A nanobody against a helical surface of Protein MIX23

The nanobody covered a helical surface of Protein MIX23 from Neoptera, where a hydrophobic patch of isoleucine, phenylalanine and valine lay beside acidic side chains, with lysines at either end. All structures and binding effects described here were computed by a predictive model, and none was measured in a laboratory.

Target sequence: MAAVDSTECLDFLQFQDILKKMRELDDKIIYTLNVTLPTESFKSQNDSSTACKELYGQLQQSFDKREKAIQKCINFSRNKVIDLKKLKESNGENMDVIKALRKEQSKTNIFEEVVKDKTSKVLYERCRMHYVPPNFNI

Starting nanobody: QLQLVESGGGLVQAGGSMRLSCAASGSSSTHGWGWHRQAPGKQRELVAAITRTLIMRDDSVKGRFTISRDNTKNTVYLQMNSLKVEDTAVYYCARYRLQYFGVEPYWGQGTQVTVSS

In silico complex, binder last:
């Protein structure tokens, strides 16, 4: 899947839509967890441990992709501020638009950690008898 | 079920300091807190936020405001220094929760901060 394009960073509503679609993977992981573990019937602890380990891996990949997309857009808007300052447009309409965009990106970055922490906790609560990764903070 | 109680607002002279507190009651599994403010005739804006690993402050308050938390008291703080008249607003505590449609804040009632010249 391609990374977020720089023009998509400028259209914050489009960027939010892209993130929402990326977060659907988290929902599928949690759905798979809910369907798989309740019907497990104790056939094998190794099977449950392997399944949990794979789900943690998939979730981490999902988190990493979103984090990279958010950071790319944060870096893009930071560089735009620098460029506008070099052009001595520090108080123009373009600067105001970029400052507003940076506020929304910072909120998105904060809210992403809330999503990751909640989703990680759900996976932990369901997998703790089978597998817990060495770095639980995710 | 979740209740947020803000305290610490009031009147202060420009250049002065003030500390806002917000205590949460009820259960929550998230560690995301924010302080927002709304000046008369303006939209509510994020001032500072704190999560497990991140702290964010709006550029207008950077270097002057500090957000912190005490998880044992389930409380978030906003230390406001070098206050300016333009900091006058109602300050709202927020606790961020994941809902089906995204992250949504639970709001407190707000506390008035008035900075006189």
């Amino acid at each position: 899947m391609a990374a977020v394009d720089s023009t998509e960073c400028l259209d914050f509503l489009q960027f939010q839509d892209i993130l929402k679609k990326m977060r659907e993977l988290d929902d599928k992981i949690i759905y798979t967890l809910n369907v798989t573990l309740p019907t497990e019937s104790f056939k094998s602890q190794n099977d449950s441990s392997t399944a949990c380990k794979e789900l943690y891996g998939q979730l981490q990949q999902s988190f990493d992709k979103r984090e990279k997309a958010i950071q790319k857009c944060i870096n893009f808007s930071r560089n735009k501020v620098i460029d506008l300052k070099k052009l001595k447009e520090s108080n123009g309409e373009n600067m105001d638009v970029i400052k507003a965009l940076r506020k929304e990106q910072s909120k998105t970055n904060i809210f992403e950690e809330v999503v990751k922490d909640k989703t990680s906790k759900v996976l932990y609560e369901r997998c703790r008898m089978h597998y817990v990764p060495p770095n639980f903070n995710i | 079920q979740l209740q947020l109680v803000e305290s610490g607002g009031g009147l202060v002279q420009a250049g002065g300091s003030m500390r806002l507190s917000c205590a949460a009651s009820g259960s929550s599994s998230t560690h995301g807190w924010g302080w927002h403010r709304q000046a008369p005739g303006k939209q509510r804006e994020l001032v500072a936020a704190i999560t497990r690993t991140l702290i964010m402050r709006d550029d207008s308050v950077k270097g002057r405001f500090t957000i912190s938390r005490d998880n044992t008291k389930n409380t978030v703080y906003l230390q406001m220094n070098s206050l300016k008249v333009e900091d006058t607003a109602v300050y709202y505590c927020a606790r961020y929760r994941l809902q089906y449609f995204g992250v949504e804040p639970y709001w407190g009632q707000g506390t008035q901060v008035t900075v006189s010249s």

Residues are numbered sequentially along each chain, not by an antibody scheme. In the starting model, binder T51, R52, T53 and L54 of the CDR2 loop gathered around target E113, while binder A49 and M56 rested on target I110. In CDR3, binder Y96 and V103 covered target F111 and V114, and binder L98 reached target V115 and K118. Binder E45 and D58 formed salt bridges with target K103. This design was the first incumbent, the running best from which each candidate was made and against which it was judged.

The binder substitution R52I was predicted to be severely damaging. Arginine had formed salt bridges with target E113 and D117, and with isoleucine the nanobody could not be placed confidently on the target. A short, uncharged side chain cannot pair with those carboxylates, which probably explained the loss.

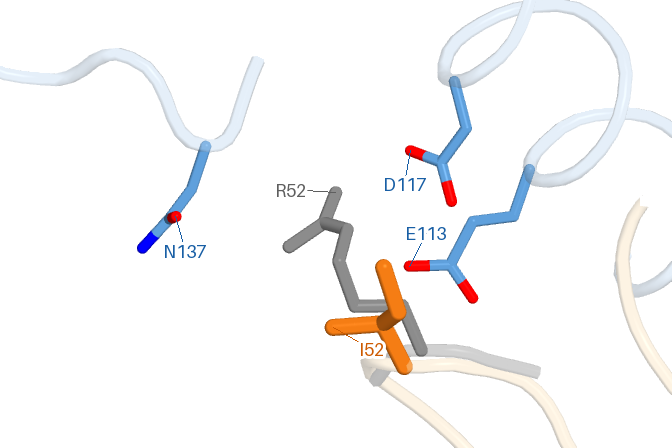
R52I overlaid on the incumbent's pose near target E113 and D117, with the old side chain in gray, the new one in orange and target residues in blue. Each close-up shows one of several predicted models, with close polar atoms joined by dashes; a bond that most other predictions lack is treated as absent in the text.

With T51L, predicted affinity fell steeply. Threonine had lain against target I110 and E113 and hydrogen-bonded to the latter, whereas the candidate gave no reliable complex. Leucine lacks the hydroxyl and takes more room, and either difference could have mattered where greasy and charged surfaces met.

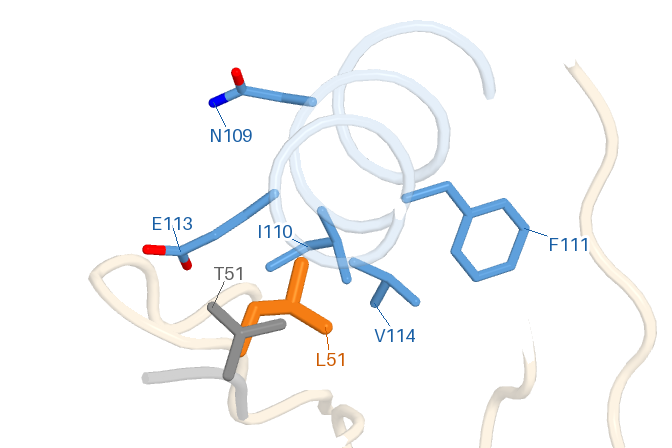
T51L superimposed on the incumbent's pose beside target I110, E113 and V114.

H31S, in CDR1, was predicted to be strongly advantageous, and this candidate became the incumbent. Histidine had made no steady contact with the target, and serine only grazed target D117. Meanwhile, binder L54 lost a backbone hydrogen bond to target E113, and binder Y96 lost contact with target V114. These contacts did not explain the gain, although a smaller residue may have let the loop settle more easily.

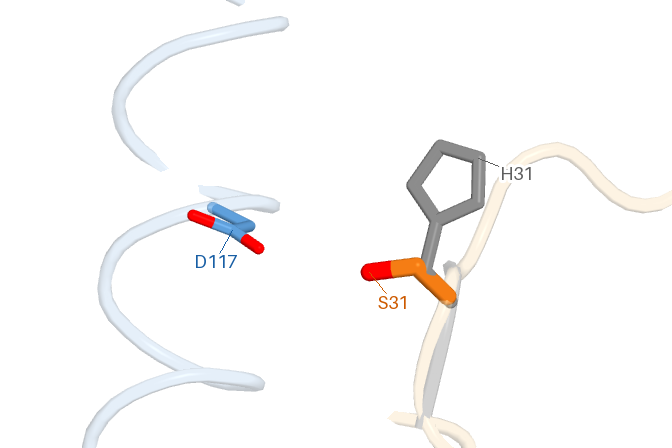
H31S shown with target D117.

Predicted affinity dropped sharply with T53V. Valine still touched target E113, but the side-chain and backbone hydrogen bonds that threonine had made to it disappeared. That glutamate also lost its hydrogen bond from binder T51 and its salt bridge with binder R52. Because valine has nearly the shape of threonine, the result suggested that the hydroxyl helped organize the surrounding polar network.

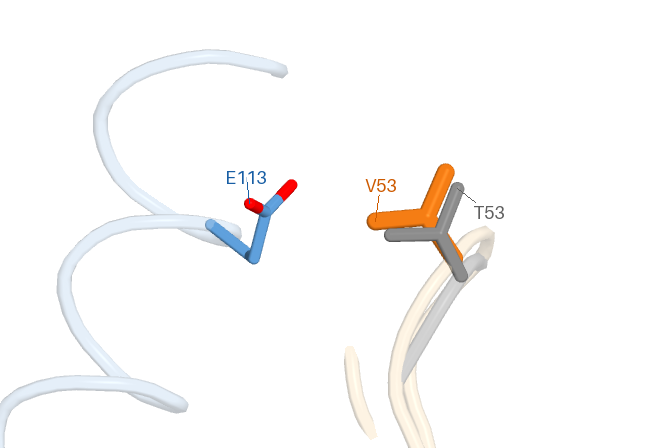
T53V next to target E113.

The next candidate, T51R, was predicted to be highly damaging. Threonine's contacts with target I110 and E113 gave way to an uncertain binding arrangement. A positive charge might seem suited to a neighboring glutamate, but the arginine and leucine results together pointed to a need for a compact side chain, perhaps specifically one with a hydroxyl.

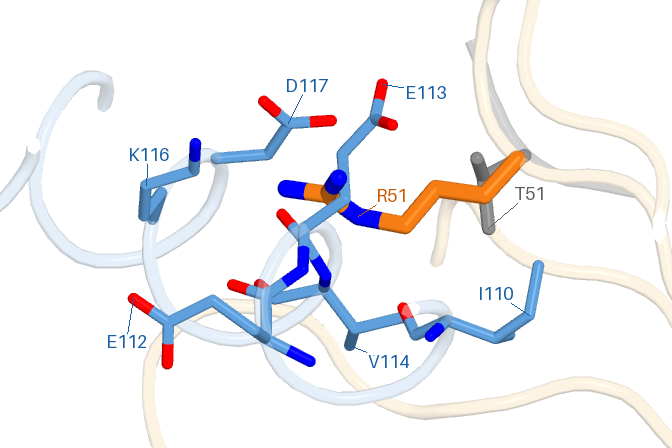
T51R laid onto the incumbent's pose among target I110, E113, V114 and D117.

Pairing T51L with Y96T brought a large fall in predicted affinity. In the incumbent, binder T51 had engaged target I110 and E113, and binder Y96 had rested on target F111; the candidate had no dependable pose. T51L had already been very damaging in prediction, so the pair revealed little about Y96T itself.

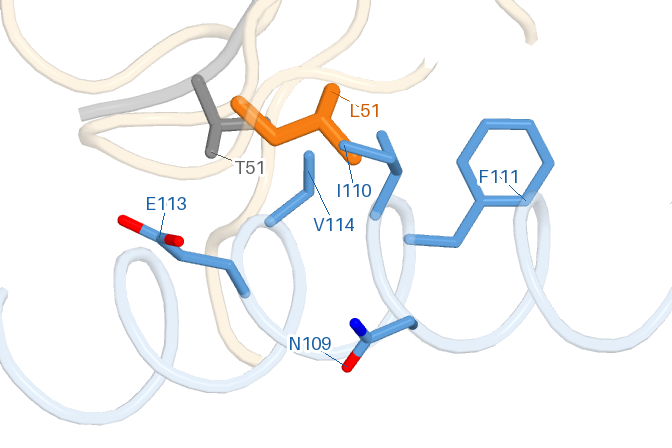
T51L from the paired candidate, overlaid on the incumbent's pose near target I110, F111 and E113.

G32Q, in CDR1, was predicted to do severe damage. Glycine had only brushed target V114, yet with glutamine the model found no convincing placement. Glycine may have been needed for its small size or for backbone angles that other residues adopt poorly, a reminder that light contact need not mean spare room.

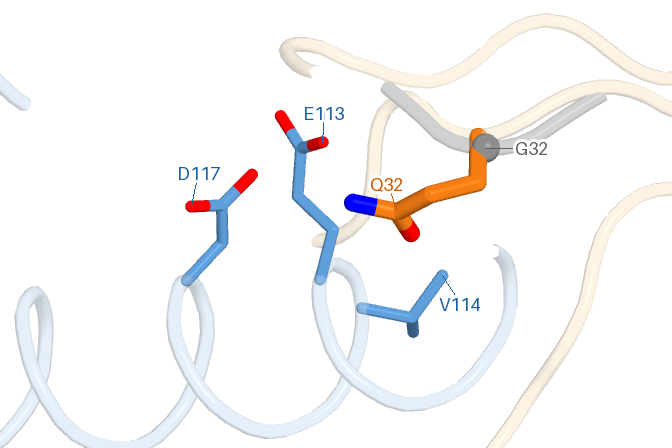
G32Q set onto the incumbent's pose with target E113, V114 and D117.

When S31G and Y96V were introduced together, predicted affinity fell far below the incumbent's. Serine had lightly touched target D117 and tyrosine had covered target F111, but the candidate's structure was too uncertain to assign new contacts. Glycine could have loosened CDR1, and valine could have fallen short of the hydrophobic patch. Neither substitution was tested alone.

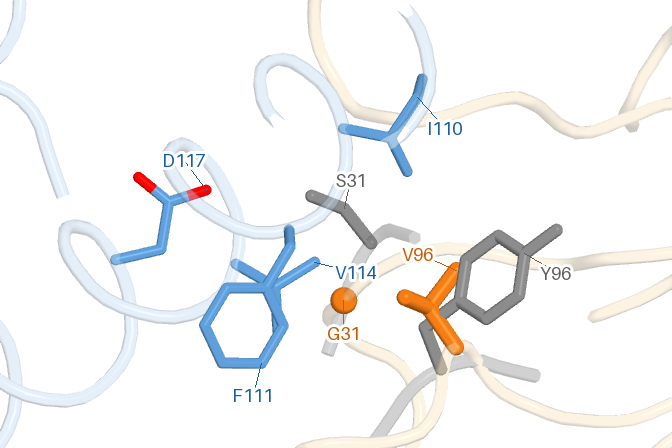
S31G and Y96V with target I110, F111, V114 and D117.

T53Y was strongly damaging in the prediction. Threonine had hydrogen-bonded closely to target E113, and no trustworthy complex emerged with tyrosine. Tyrosine also has a hydroxyl, but carries it at the far end of a bulky ring. Taken with T53V, this implied that the position needed a hydroxyl close to the backbone.

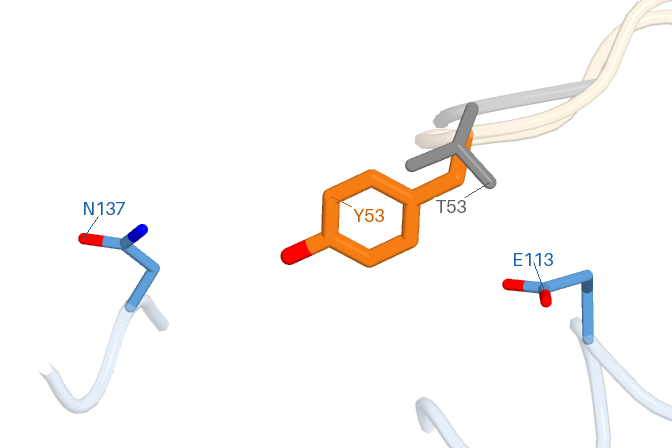
T53Y near target E113 and N137.

A candidate carrying A49R and L54F suffered a steep drop in predicted affinity. Both original residues had lain against target I110, with leucine also meeting target E113, and the new pair left the binding mode unresolved. A long, charged arginine at a small hydrophobic contact was a plausible cause, but crowding by phenylalanine could not be excluded.

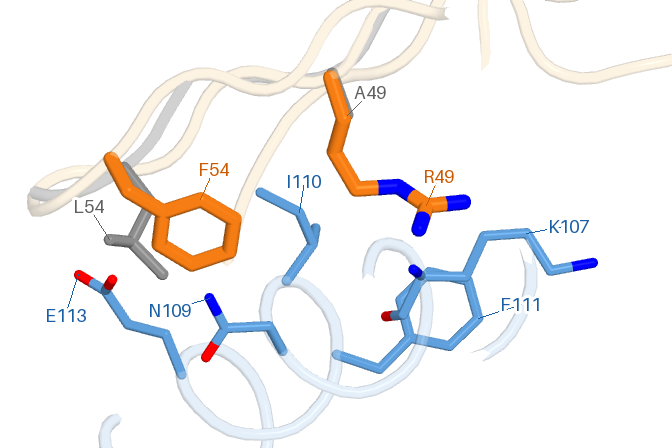
A49R and L54F superimposed on the incumbent's pose around target K107, N109, I110 and E113.

Y96H lowered predicted affinity greatly. Tyrosine had leaned on target F111, while the histidine candidate could not be positioned with confidence. Although histidine is aromatic, its smaller and more polar ring was presumably a poor partner for the hydrophobic patch.

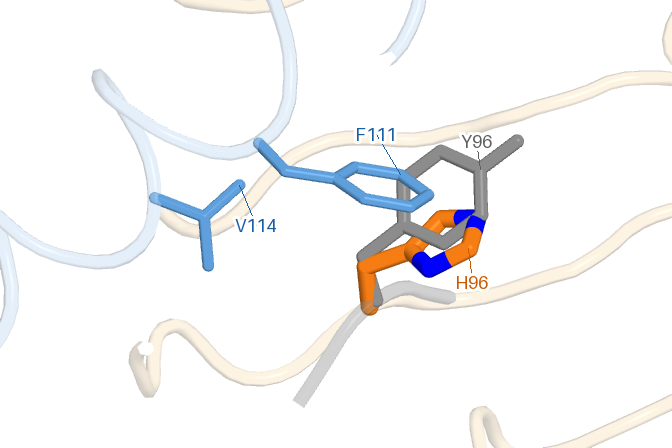
Y96H overlaid on the incumbent's pose beside target F111 and V114.

With L98S, predicted affinity rose, and the substitution was carried forward alongside H31S. Serine kept leucine's contacts with target V115 and K118 and added target V114, which binder Y96 also touched again. A polar residue may have suited this spot beside a lysine better than a branched hydrocarbon did.

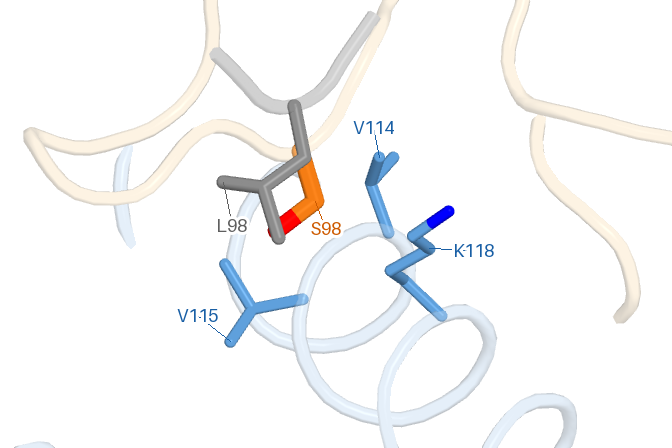
L98S with target V114, V115 and K118.

The combination of L54N and R57Y was predicted to be advantageous, and both substitutions entered the incumbent. Leucine had rested against target I110 and E113, whereas asparagine hydrogen-bonded to the glutamate. Elsewhere, binder L46 gained a backbone hydrogen bond to target K103, and binder M56 reached target K107. Binder position 57 made no steady target contact before or after. The asparagine's hydrogen bond was an appealing explanation, but an indirect contribution from R57Y remained possible.

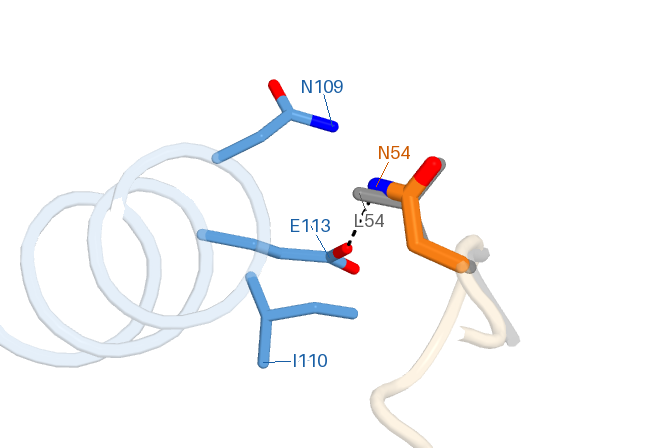
L54N beside target N109, I110 and E113.

Y96F was predicted to be tolerated, with essentially no change, so the incumbent kept its tyrosine. Phenylalanine covered target F111 and V114 just as tyrosine had. Binder M56 picked up contact with target K103, and binder S98 lost contact with target V115. The tyrosine hydroxyl therefore appeared dispensable as long as the six-membered ring remained.

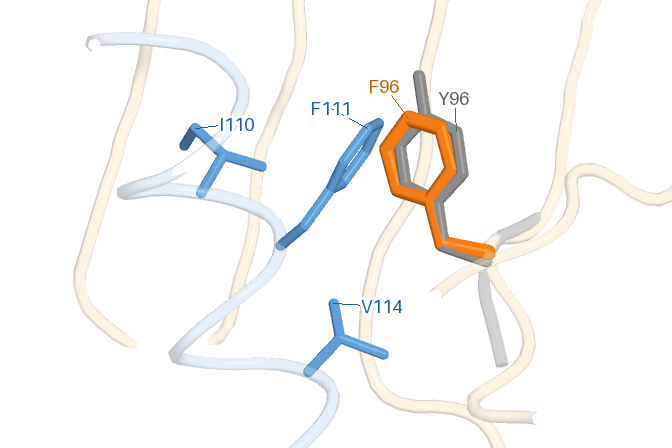
Y96F against target I110, F111 and V114.

Predicted affinity fell heavily with Y96A. Trimming the side chain to a methyl group removed the ring that had covered target F111 and V114, and no credible pose remained. Together with the histidine and phenylalanine candidates, this argued for a large, mostly nonpolar ring, and the earlier pairs containing Y96T and Y96V were consistent with that reading.

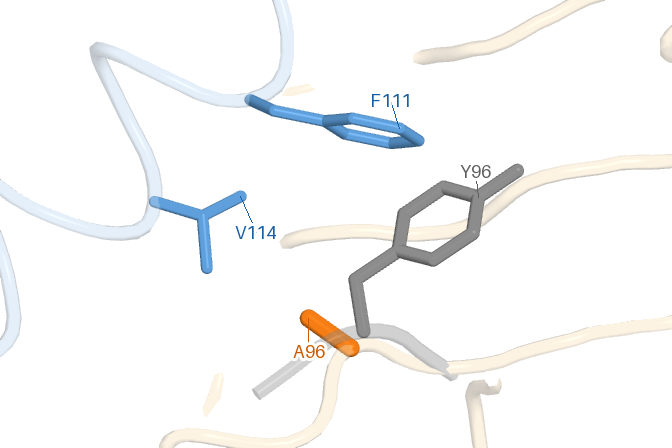
Y96A laid onto the incumbent's pose by target F111 and V114.

N54M was predicted to be damaging, though not severely, and asparagine stayed. Methionine lay along target N109, I110 and E113 but gave up the hydrogen bond to the glutamate. Binder L46 lost its backbone hydrogen bond to target K103, and packing was lost between binder T51 and target E113 and between binder D58 and target K103. Since binder Y57 was unchanged, the comparison supported a role for asparagine itself, whose polar contact seemed worth more than broader hydrophobic coverage.

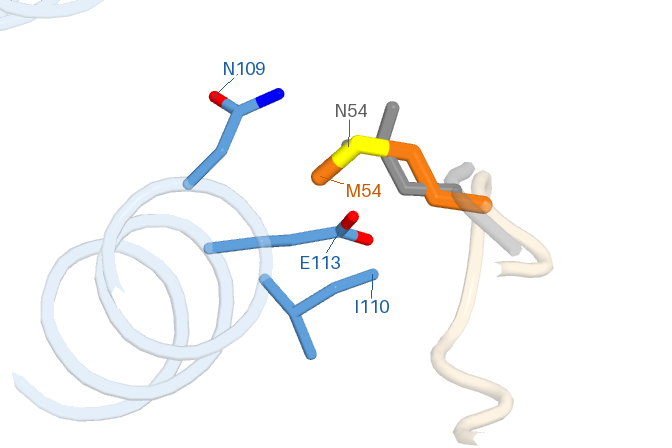
N54M alongside target N109, I110 and E113.

S98Q left predicted affinity about level, and the incumbent was retained. Glutamine touched target V115 and K118, as serine had, but not target V114. That extra contact and serine's small size thus seemed unimportant, leaving polarity as the likelier reason for the earlier advantage over leucine.

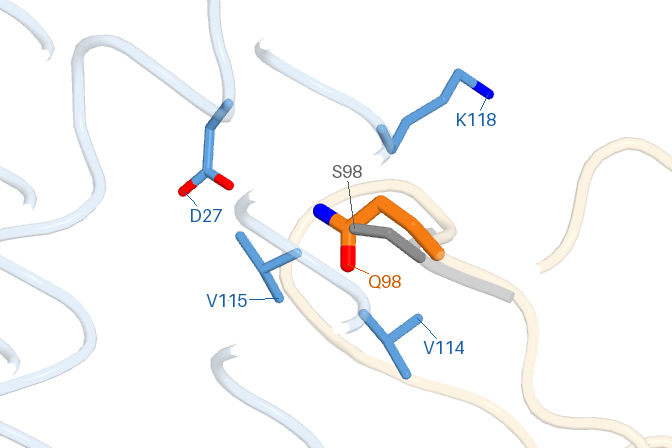
S98Q with target D27, V114, V115 and K118.

The best design of the series carried H31S, L54N, R57Y and L98S. It ranked far above the starting nanobody in predicted binding, and its interface was modelled with confidence.

Final nanobody: QLQLVESGGGLVQAGGSMRLSCAASGSSSTSGWGWHRQAPGKQRELVAAITRTNIMYDDSVKGRFTISRDNTKNTVYLQMNSLKVEDTAVYYCARYRSQYFGVEPYWGQGTQVTVSS

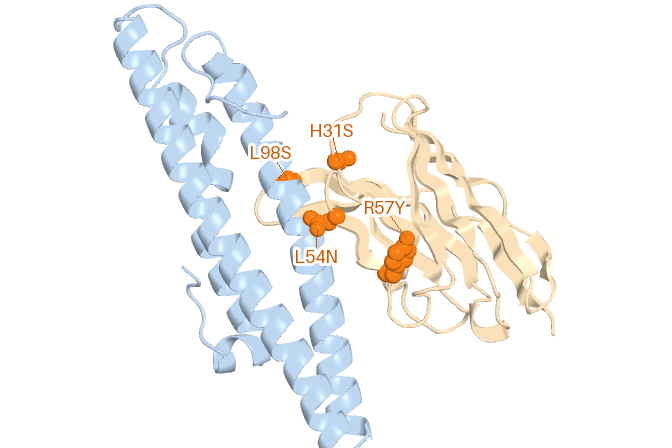
The whole final complex, with the target in pale blue, the binder in pale orange and the side chains changed by H31S, L54N, R57Y and L98S as orange spheres.

Overall, the predictions favored a binder that surrounded target E113 with closely fitted polar groups: threonines at binder positions 51 and 53, asparagine at 54, and an arginine at 52 that also paired with target D117. They also favored tyrosine or phenylalanine at binder position 96, covering target F111 and V114 beside binder V103. At the margins of the binder, serine was preferred to histidine at 31, glycine to glutamine at 32, and a polar residue such as serine or glutamine suited 98. Binder A49 and M56 on target I110, binder L46 on target K107, and binder E45 and D58 on target K103 completed the modelled interface, though none was varied alone. The predictions weighed against adding bulk at binder positions 32, 51 or 53, removing the charge at 52 or the hydroxyl at 53, trading the hydrogen bond at 54 for hydrophobic contact, and putting a small or more polar side chain at 96.